# Edits to a minibinder against a VanZ-like domain-containing protein

The starting design was a 75-residue helical minibinder that lay with its first helix against a VanZ-like domain-containing protein from the Microgenomates group. All structures and binding outcomes described here were computed predictions, and none was measured experimentally.

Target sequence: MKAIKYWLPPIIWAGLIFYLSSLTPGSVSGPAWLDFIIKKGAHITEYGILFVLLYRALFKTVSTTKRKLLILTLIGTILYAGSDEYHQSFVPGRHAALMDVGFDSFGGIISMFAVWKYLPKAPKKLKNLAKSLELL

Starting design: SEEKEELRAFRKFPYFFFALFVIWVKLRLRANFGPEPAERVLRLGQRILRFFASLTGDPDDEAYVEKLAPPMAAQ

Predicted complex (target, then binder):
């Protein structure tokens, strides 16, 4: 069973998210709306990538319909985002913004789903890279 | 065609959001470990953006990624 090679990437990425989330936040040079955009954009990217990696792992290890794979991937990504926010509630000086992180993670997942739907239409070199990564 | 232009415009969102992620990581590394690791992450993030832009073969993508570099460095 080669399941470990498909599941290691999403586990490593989740660990990276956890590590970075536990660090002291940096200061944004500029207005408050810039800080908001950077944080929201970063969360969308983090969980969008996690969605892709988790979907790949499920696609390669679970025999079922694409719809069920997407739903399972969505559930797993949201559960991880919630657990990461729960752990942050133990960090001094930071109130967990679980609702905001949840919505941003969900929004990122939907955006990555849309990009995934368009990946077969990508330029040839990008499609070849995606095939070598077993995303197609 | 109209579909091709939609796909080109749609690809700008992944570039933009990944740039925001790089800035976010850069700021955290600078706050915790100083400016050297922050600058390494910035350079790595910019290389990754340029690599994916080059895979499209579309000069518009490469130009867009280069527009992102100064704001990323400014933070």
């Amino acid at each position: 069973m080669k399941a470990i090679k498909y599941w290691l990437p999403p586990i490593i990425w989740a660990g990276l998210i956890f590590y970075l989330s536990s660090l002291t936040p940096g200061s944004v040079s500029g207005p408050a709306w810039l800080d908001f955009i950077i944080k929201k954009g970063a969360h969308i990217t983090e969980y969008g990538i996690l969605f892709v990696l988790l979907y790949r792992a499920l696609f390669k290890t679970v025999s079922t319909t694409k719809r069920k794979l997407l739903i399972l991937t969505l559930i797993g990504t949201i559960l991880y985002a919630g657990s990461d926010e729960y752990h942050q509630s133990f960090v001094p000086g930071r109130h967990a913004a679980l609702m905001d992180v949840g919505f941003d993670s969900f929004g990122g997942i939907i955006s990555m789903f849309a990009v995934w739907k368009y990946l077969p239409k990508a330029p040839k070199k990008l499609k070849n890279l995606a095939k070598s990564l077993e995303l197609l | 065609s109209e579909e091709k232009e939609e796909l080109r415009a749609f690809r700008k969102f992944p570039y933009f959001f990944f740039a925001l992620f790089v800035i976010w990581v850069k700021l955290r590394l600078r706050a915790n470990f100083g400016p050297e690791p922050a600058e390494r992450v910035l350079r790595l993030g910019q290389r990754i953006l340029r690599f994916f832009a080059s895979l499209t073969g579309d000069p518009d993508d490469e130009a867009y990624v280069e527009k992102l570099a100064p704001p990323m460095a400014a933070q």

Residues below belong to the binder unless marked as the target's. The middle of helix 1 set Phe17, Leu20, Phe21, Ile23 and Trp24 against the target's helical stretch from Ile37 to Glu46. Further along, Leu27, Arg28, Asn32 and Phe33 met the target loop from Leu23 to Val28. At the opposite end, Glu3, Leu7 and Phe10 reached target Tyr118 or Lys121, while helix 2 covered target residues between Pro123 and Leu129. Each candidate was made from, and compared with, the best design up to that point, called the baseline.

1. L7Q ranked about level with the baseline. Leu7, early in helix 1, had rested against target Tyr118 and Lys121. The polar glutamine found no lasting partner, and Glu3 also lost its packing against target Lys121, so these contacts appeared to contribute little. Leucine was retained.

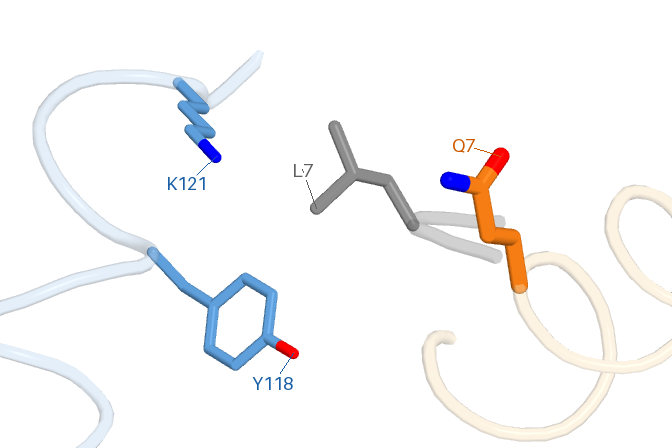
L7Q beside target Tyr118 and Lys121, with the old side chain in gray, the new one in orange and target residues in blue. Dashes in these pictures mark polar contacts in a single prediction; the text goes by what most predictions agree on, which may be fewer bonds.

2. E3Y with R28F ranked far worse and was discarded. Glu3 had formed a salt bridge with target Lys121, and Arg28 had hydrogen-bonded to the backbone of target Leu20 and Leu23. The candidate could not be placed reliably on the target. A phenylalanine side chain cannot donate those hydrogen bonds, a plausible cause, although the two edits were not separated.

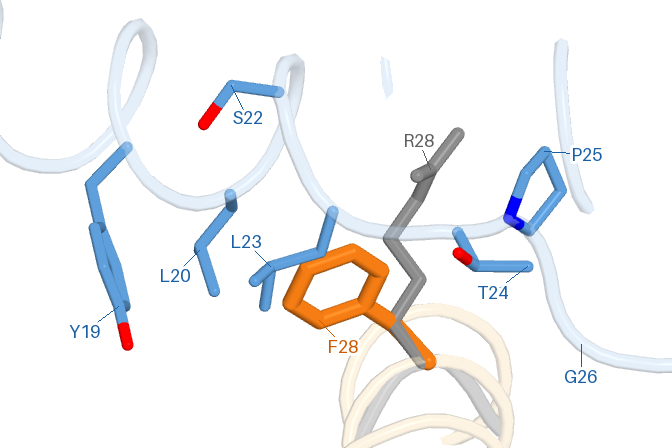
R28F overlaid on the baseline's pose, near target Leu20, Leu23 and Pro25.

3. L27P made the modelled interaction far weaker. Leu27 had lain along target Gly26, Ser27 and Val28, and with proline no dependable binding arrangement emerged. Proline lacks the amide hydrogen needed within a helix, so it may have distorted helix 1 as well as removing the leucine's contacts. The baseline stood.

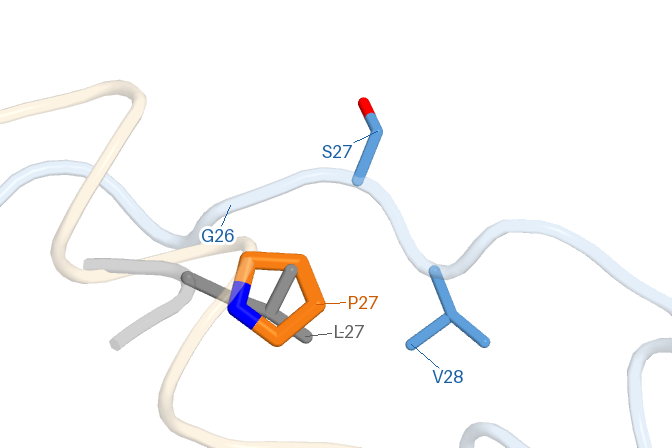
L27P overlaid on the baseline's pose, beside target Gly26, Ser27 and Val28.

4. With N32D, the design ranked far worse, and the edit was dropped. Asn32 had touched target Leu23 and Thr24 and hydrogen-bonded to the latter's backbone, whereas the candidate's position on the target was uncertain. Aspartate has nearly the same shape but is charged and has no side-chain donor, which suggested that this loop suits a neutral hydrogen-bonding partner.

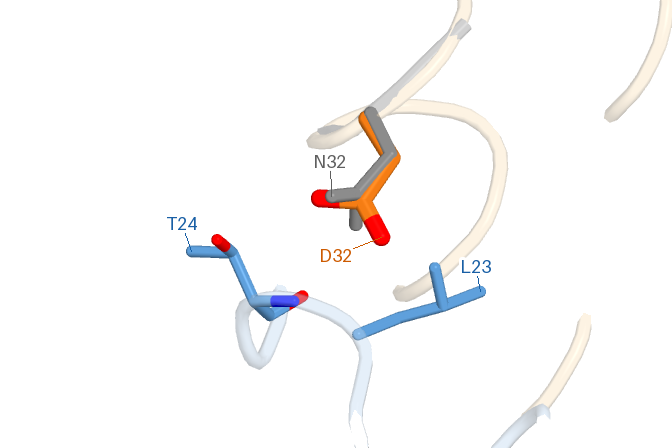
N32D overlaid on the baseline's pose, beside target Leu23 and Thr24.

5. R11P and N32S together ranked worse and were not kept. Ser32 preserved the hydrogen bond to the backbone of target Thr24 but no longer packed against that residue. Pro11 lost the arginine's marginal contact with target Pro123, and packing against target Lys121 and Leu126 fell away elsewhere. Either a proline within helix 1 or the shorter serine could have been responsible.

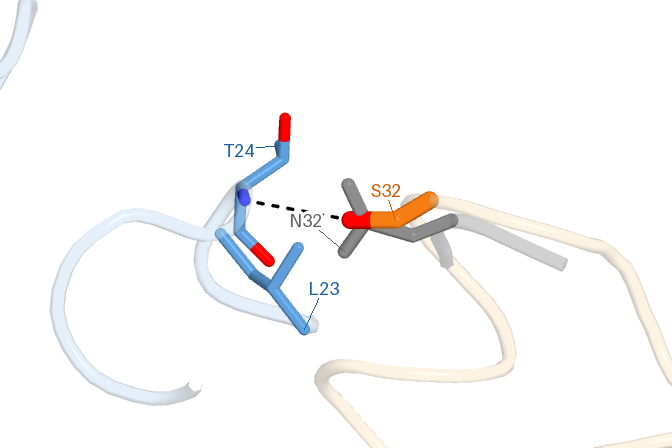
N32S with target Leu23 and Thr24.

6. W24T left the ranking essentially unchanged. In the middle of helix 1, Trp24 had spanned target Leu20, Lys39, Ala42 and Glu46, while threonine met target Ile38, Lys39 and Ala42. Phe21 and Arg28 settled against target Leu20, but Arg28 lost its backbone hydrogen bonds. Gains and losses may have cancelled, and the large ring seemed dispensable, although it stayed in the baseline.

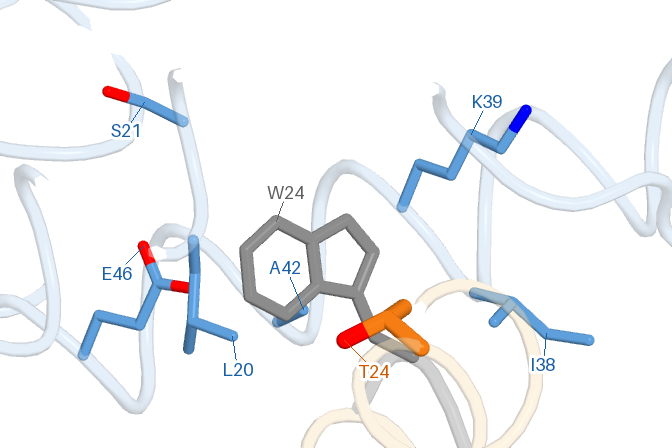
W24T among target Leu20, Ile38, Lys39, Ala42 and Glu46.

7. Pairing L7M with F33L made no clear difference, and neither was carried forward. Methionine, a flexible hydrophobic residue, reproduced the contacts of Leu7 with target Tyr118 and Lys121. Leu33 gave up the phenylalanine's contact with target Leu23 and only grazed target Tyr19, so an aromatic ring did not appear essential there.

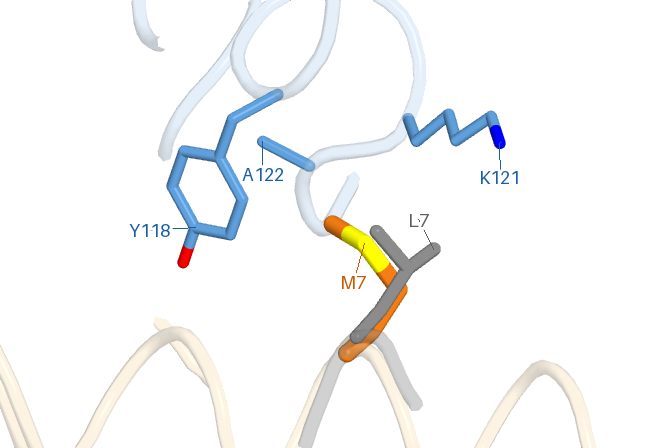
L7M beside target Tyr118, Lys121 and Ala122.

8. N32F weakened the modelled interaction and was rejected. Phenylalanine still touched target Leu23 but lost the hydrogen bond to target Thr24. Leu27 also came away from target Gly26 and Ser27, and Phe33 from target Leu23. A bulky side chain with no polar group probably fitted this loop less well than asparagine.

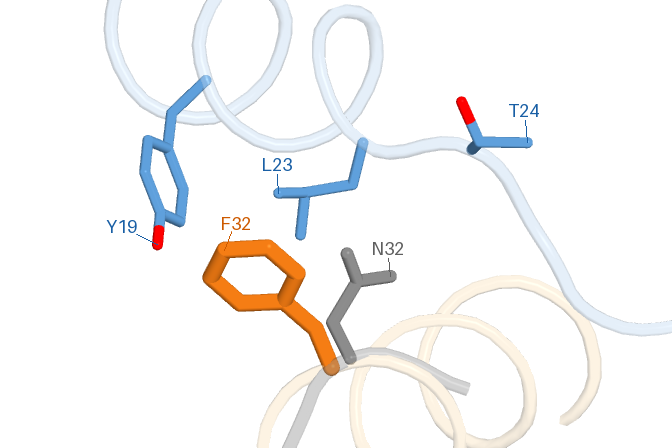
N32F near target Tyr19, Leu23 and Thr24.

9. The E3D candidate ranked about the same, leaving the baseline in place. Aspartate kept the negative charge, but the shorter side chain made no salt bridge with target Lys121, and Leu55 lost contact with target Lys125. This peripheral ion pair therefore seemed to matter little.

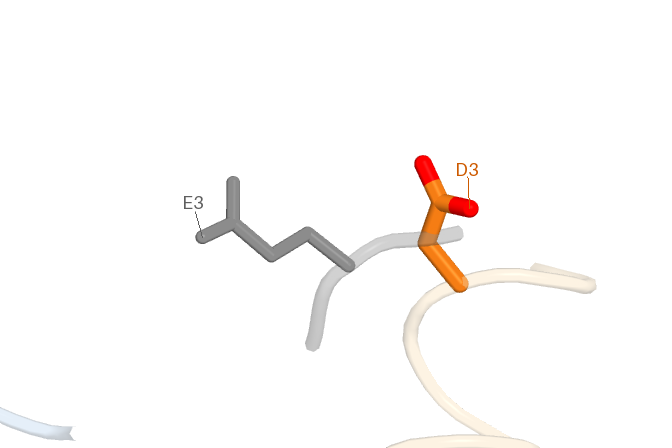
E3D with the old binder overlaid on the new pose and no target residue near enough to be drawn.

10. W24D with P71F ranked better and became the baseline. Of the tryptophan's contacts, Asp24 kept only target Ala42, while Phe21 and Arg28 closed onto target Leu20. In helix 3, Phe71 reached target Leu34, whereas proline had made no persistent contact. Asp24 lay near the like-charged target Glu46, which would normally be unfavorable. The gain could have come from the new hydrophobic contact, from reduced bulk at position 24, or from both.

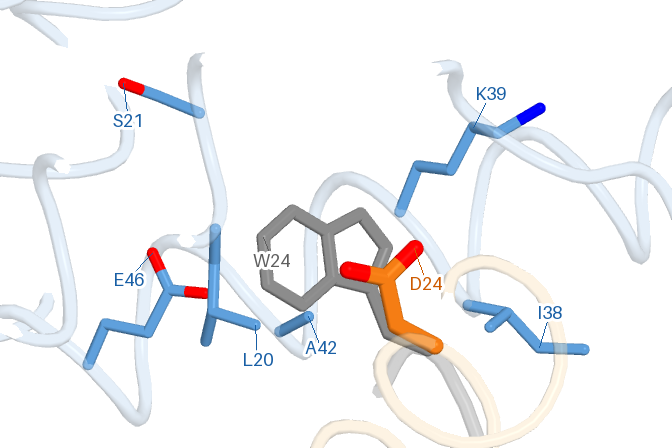
W24D among target Leu20, Lys39, Ala42 and Glu46.

11. F17L produced no appreciable change in rank and was not adopted. Leucine kept the contact with target Ile44 and the backbone hydrogen bond to target Thr45, losing only the ring's contact with target Gly41. Either hydrophobic side chain appeared adequate in this setting.

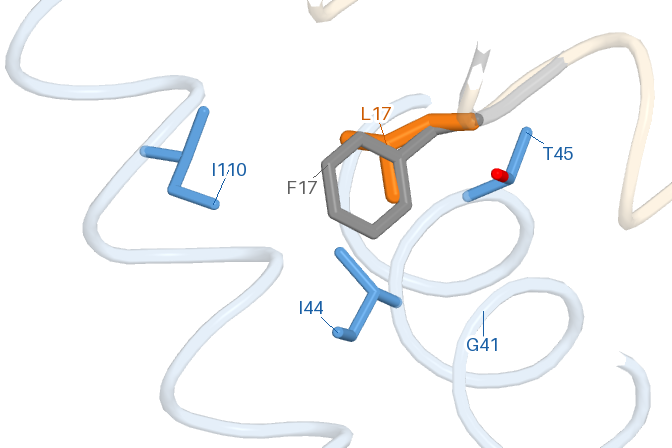
F17L with target Gly41, Ile44, Thr45 and Ile110.

12. With P14L the modelled interaction grew stronger, and the edit was carried forward. Pro14 had made no consistent contact, and Leu14 only brushed target Ile110. More changed a turn earlier, where Phe10 gained contact with target Ile110 and Arg11 lay against target Tyr118 and hydrogen-bonded to it, although further along Phe21 left target Leu20. Removing the proline probably let helix 1 take a more regular shape and present these neighbors better.

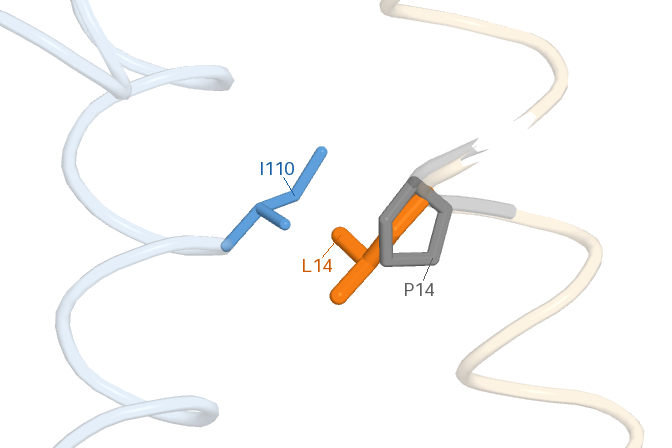
P14L beside target Ile110.

13. F17L, now made on the baseline containing Leu14, ranked better and was kept. As before, leucine retained the interactions with target Ile44 and Thr45 and lost that with target Gly41, so the contacts did not explain the gain. The difference from candidate 11 suggested that this edit's value depended on position 14, about one helical turn away.

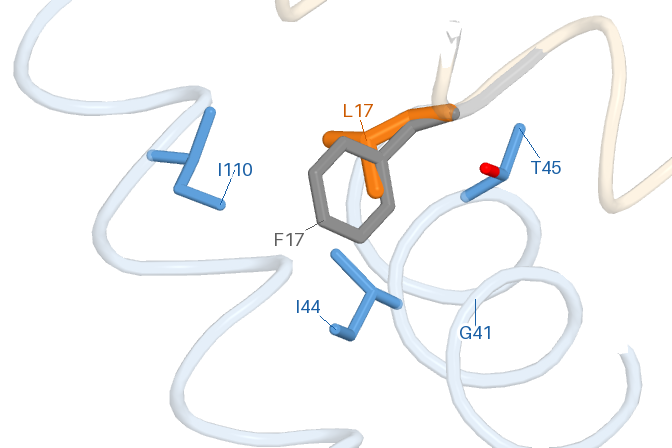
F17L in the Leu14 background, with target Gly41, Ile44, Thr45 and Ile110.

14. I23M ranked on a par with the baseline, which was retained. Methionine lay against target Ile38 just as isoleucine had, and the terminal Gln75 gained contact with target Leu34. This part of helix 1 seemed to accept either a branched or an unbranched hydrophobic side chain.

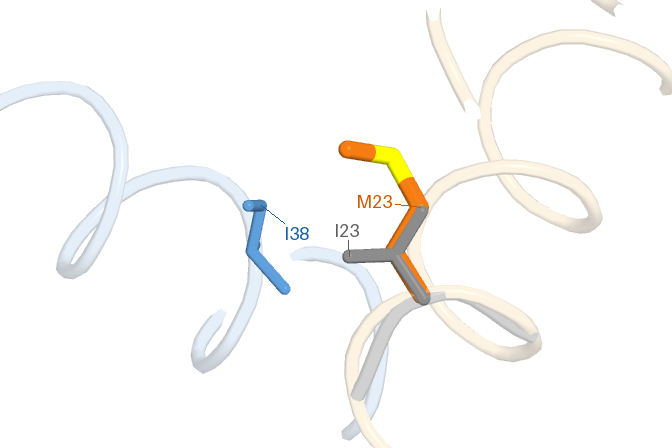
I23M beside target Ile38.

15. L17F with D24W, restoring two starting residues, ranked far worse and was discarded. Phe17 regained target Gly41, and Trp24 regained target Leu20, Lys39 and Glu46. However, Val25 lost target Leu20, Phe10 lost target Phe113, and the hydrogen bond from Arg11 to target Tyr118 disappeared. The larger side chains may have changed how the whole helix sat, though their separate shares were unknown.

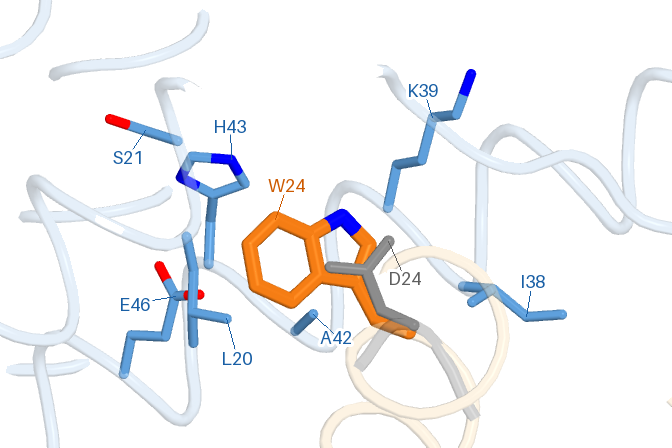
D24W among target Leu20, Lys39, Ala42, His43 and Glu46.

16. The modelled interaction became weaker with D24F and Q75I, and neither was kept. Phe24 reached target Leu20 and Lys39 as well as Ala42, and Ile75 made fuller contact with target Leu34 and Ile38. Meanwhile Leu27 lost target Ser27, and Arg28 shifted its packing from target Leu20 to target Leu23. A ring at position 24 may have displaced these neighbors, but an effect of Ile75 could not be excluded.

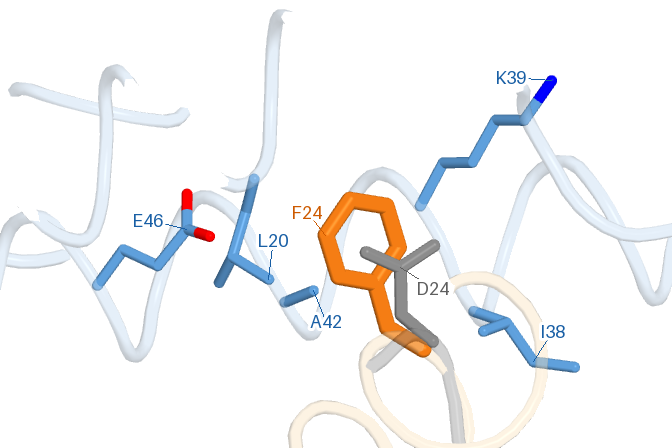
D24F with target Leu20, Ile38, Lys39, Ala42 and Glu46.

17. L14Y combined with L20F ranked worse, so the baseline stood. Tyr14 touched target Ile110 and Ala114 and hydrogen-bonded to target Ile110 and Ser111, while Phe20 met target Ile37, Ile38 and Gly41 as leucine had. Phe10, however, lost target Ile110 and Phe113, and Arg11 lost its hydrogen bond to target Tyr118. Tyrosine may have gained its contacts at its neighbors' expense, although the added bulk at position 20 could also have contributed.

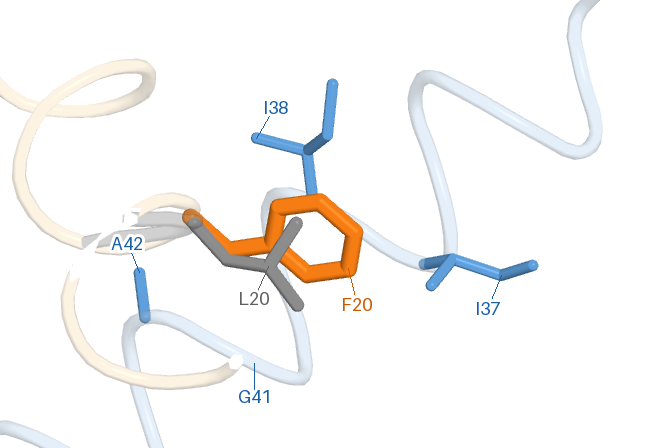
L20F beside target Ile37, Ile38, Gly41 and Ala42.

18. Q75M left the modelled interaction about as strong as before and was not adopted. Gln75 had only skimmed target Val28, Leu34 and Ile38, and methionine lay more fully against this hydrophobic patch. The closer contact brought no evident benefit, perhaps because a terminal residue tends to be mobile.

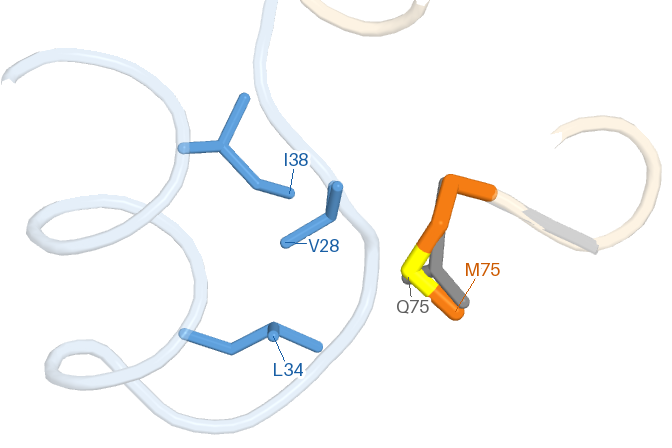
Q75M with target Val28, Leu34 and Ile38.

The best design overall was candidate 13, which carried P14L, F17L, W24D and P71F. It ranked far better than the starting design, and its interface was predicted with confidence.

Final design: SEEKEELRAFRKFLYFLFALFVIDVKLRLRANFGPEPAERVLRLGQRILRFFASLTGDPDDEAYVEKLAPFMAAQ

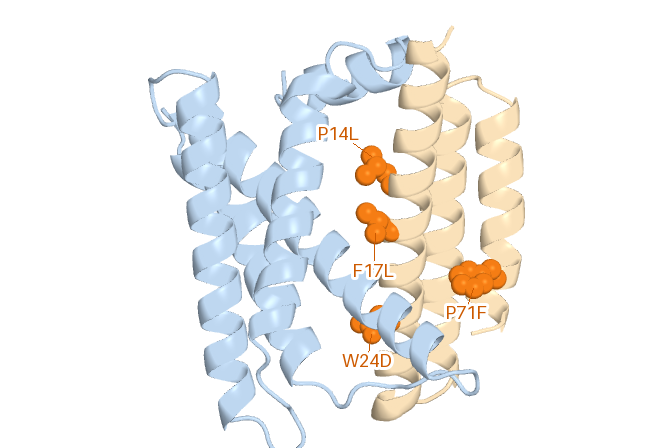
The whole final complex, with the target in pale blue, the binder in pale orange and the side chains changed by P14L, F17L, W24D and P71F as orange spheres.

Taken together, the predictions favored a long first helix with a largely hydrophobic face. Leu17, Leu20, Phe21 and Ile23 covered the target's Ile37 to Glu46 stretch, Phe10 and Phe13 met the surface around target Ile110, and Arg11 hydrogen-bonded to target Tyr118. Leucine was preferred to proline at position 14 and, once it was present, to phenylalanine at position 17. The best design combined a small residue at position 24 with an aromatic one at position 71, against target Leu34. Neither of those edits was tested alone, and nothing showed that the charge of Asp24 was itself useful.

At the target loop from Leu23 to Val28, the predictions favored a helix-compatible hydrophobic residue at position 27 and side chains able to hydrogen-bond to backbone, namely a neutral asparagine at position 32 and probably arginine at position 28. They were largely indifferent to the single edits at positions 3, 7, 23 and 75. They disfavored proline within helix 1 and aspartate or phenylalanine at position 32, as well as the paired edits that put large rings at positions 14 and 20 or returned one to position 24, where local contacts were gained while others along the helix were lost.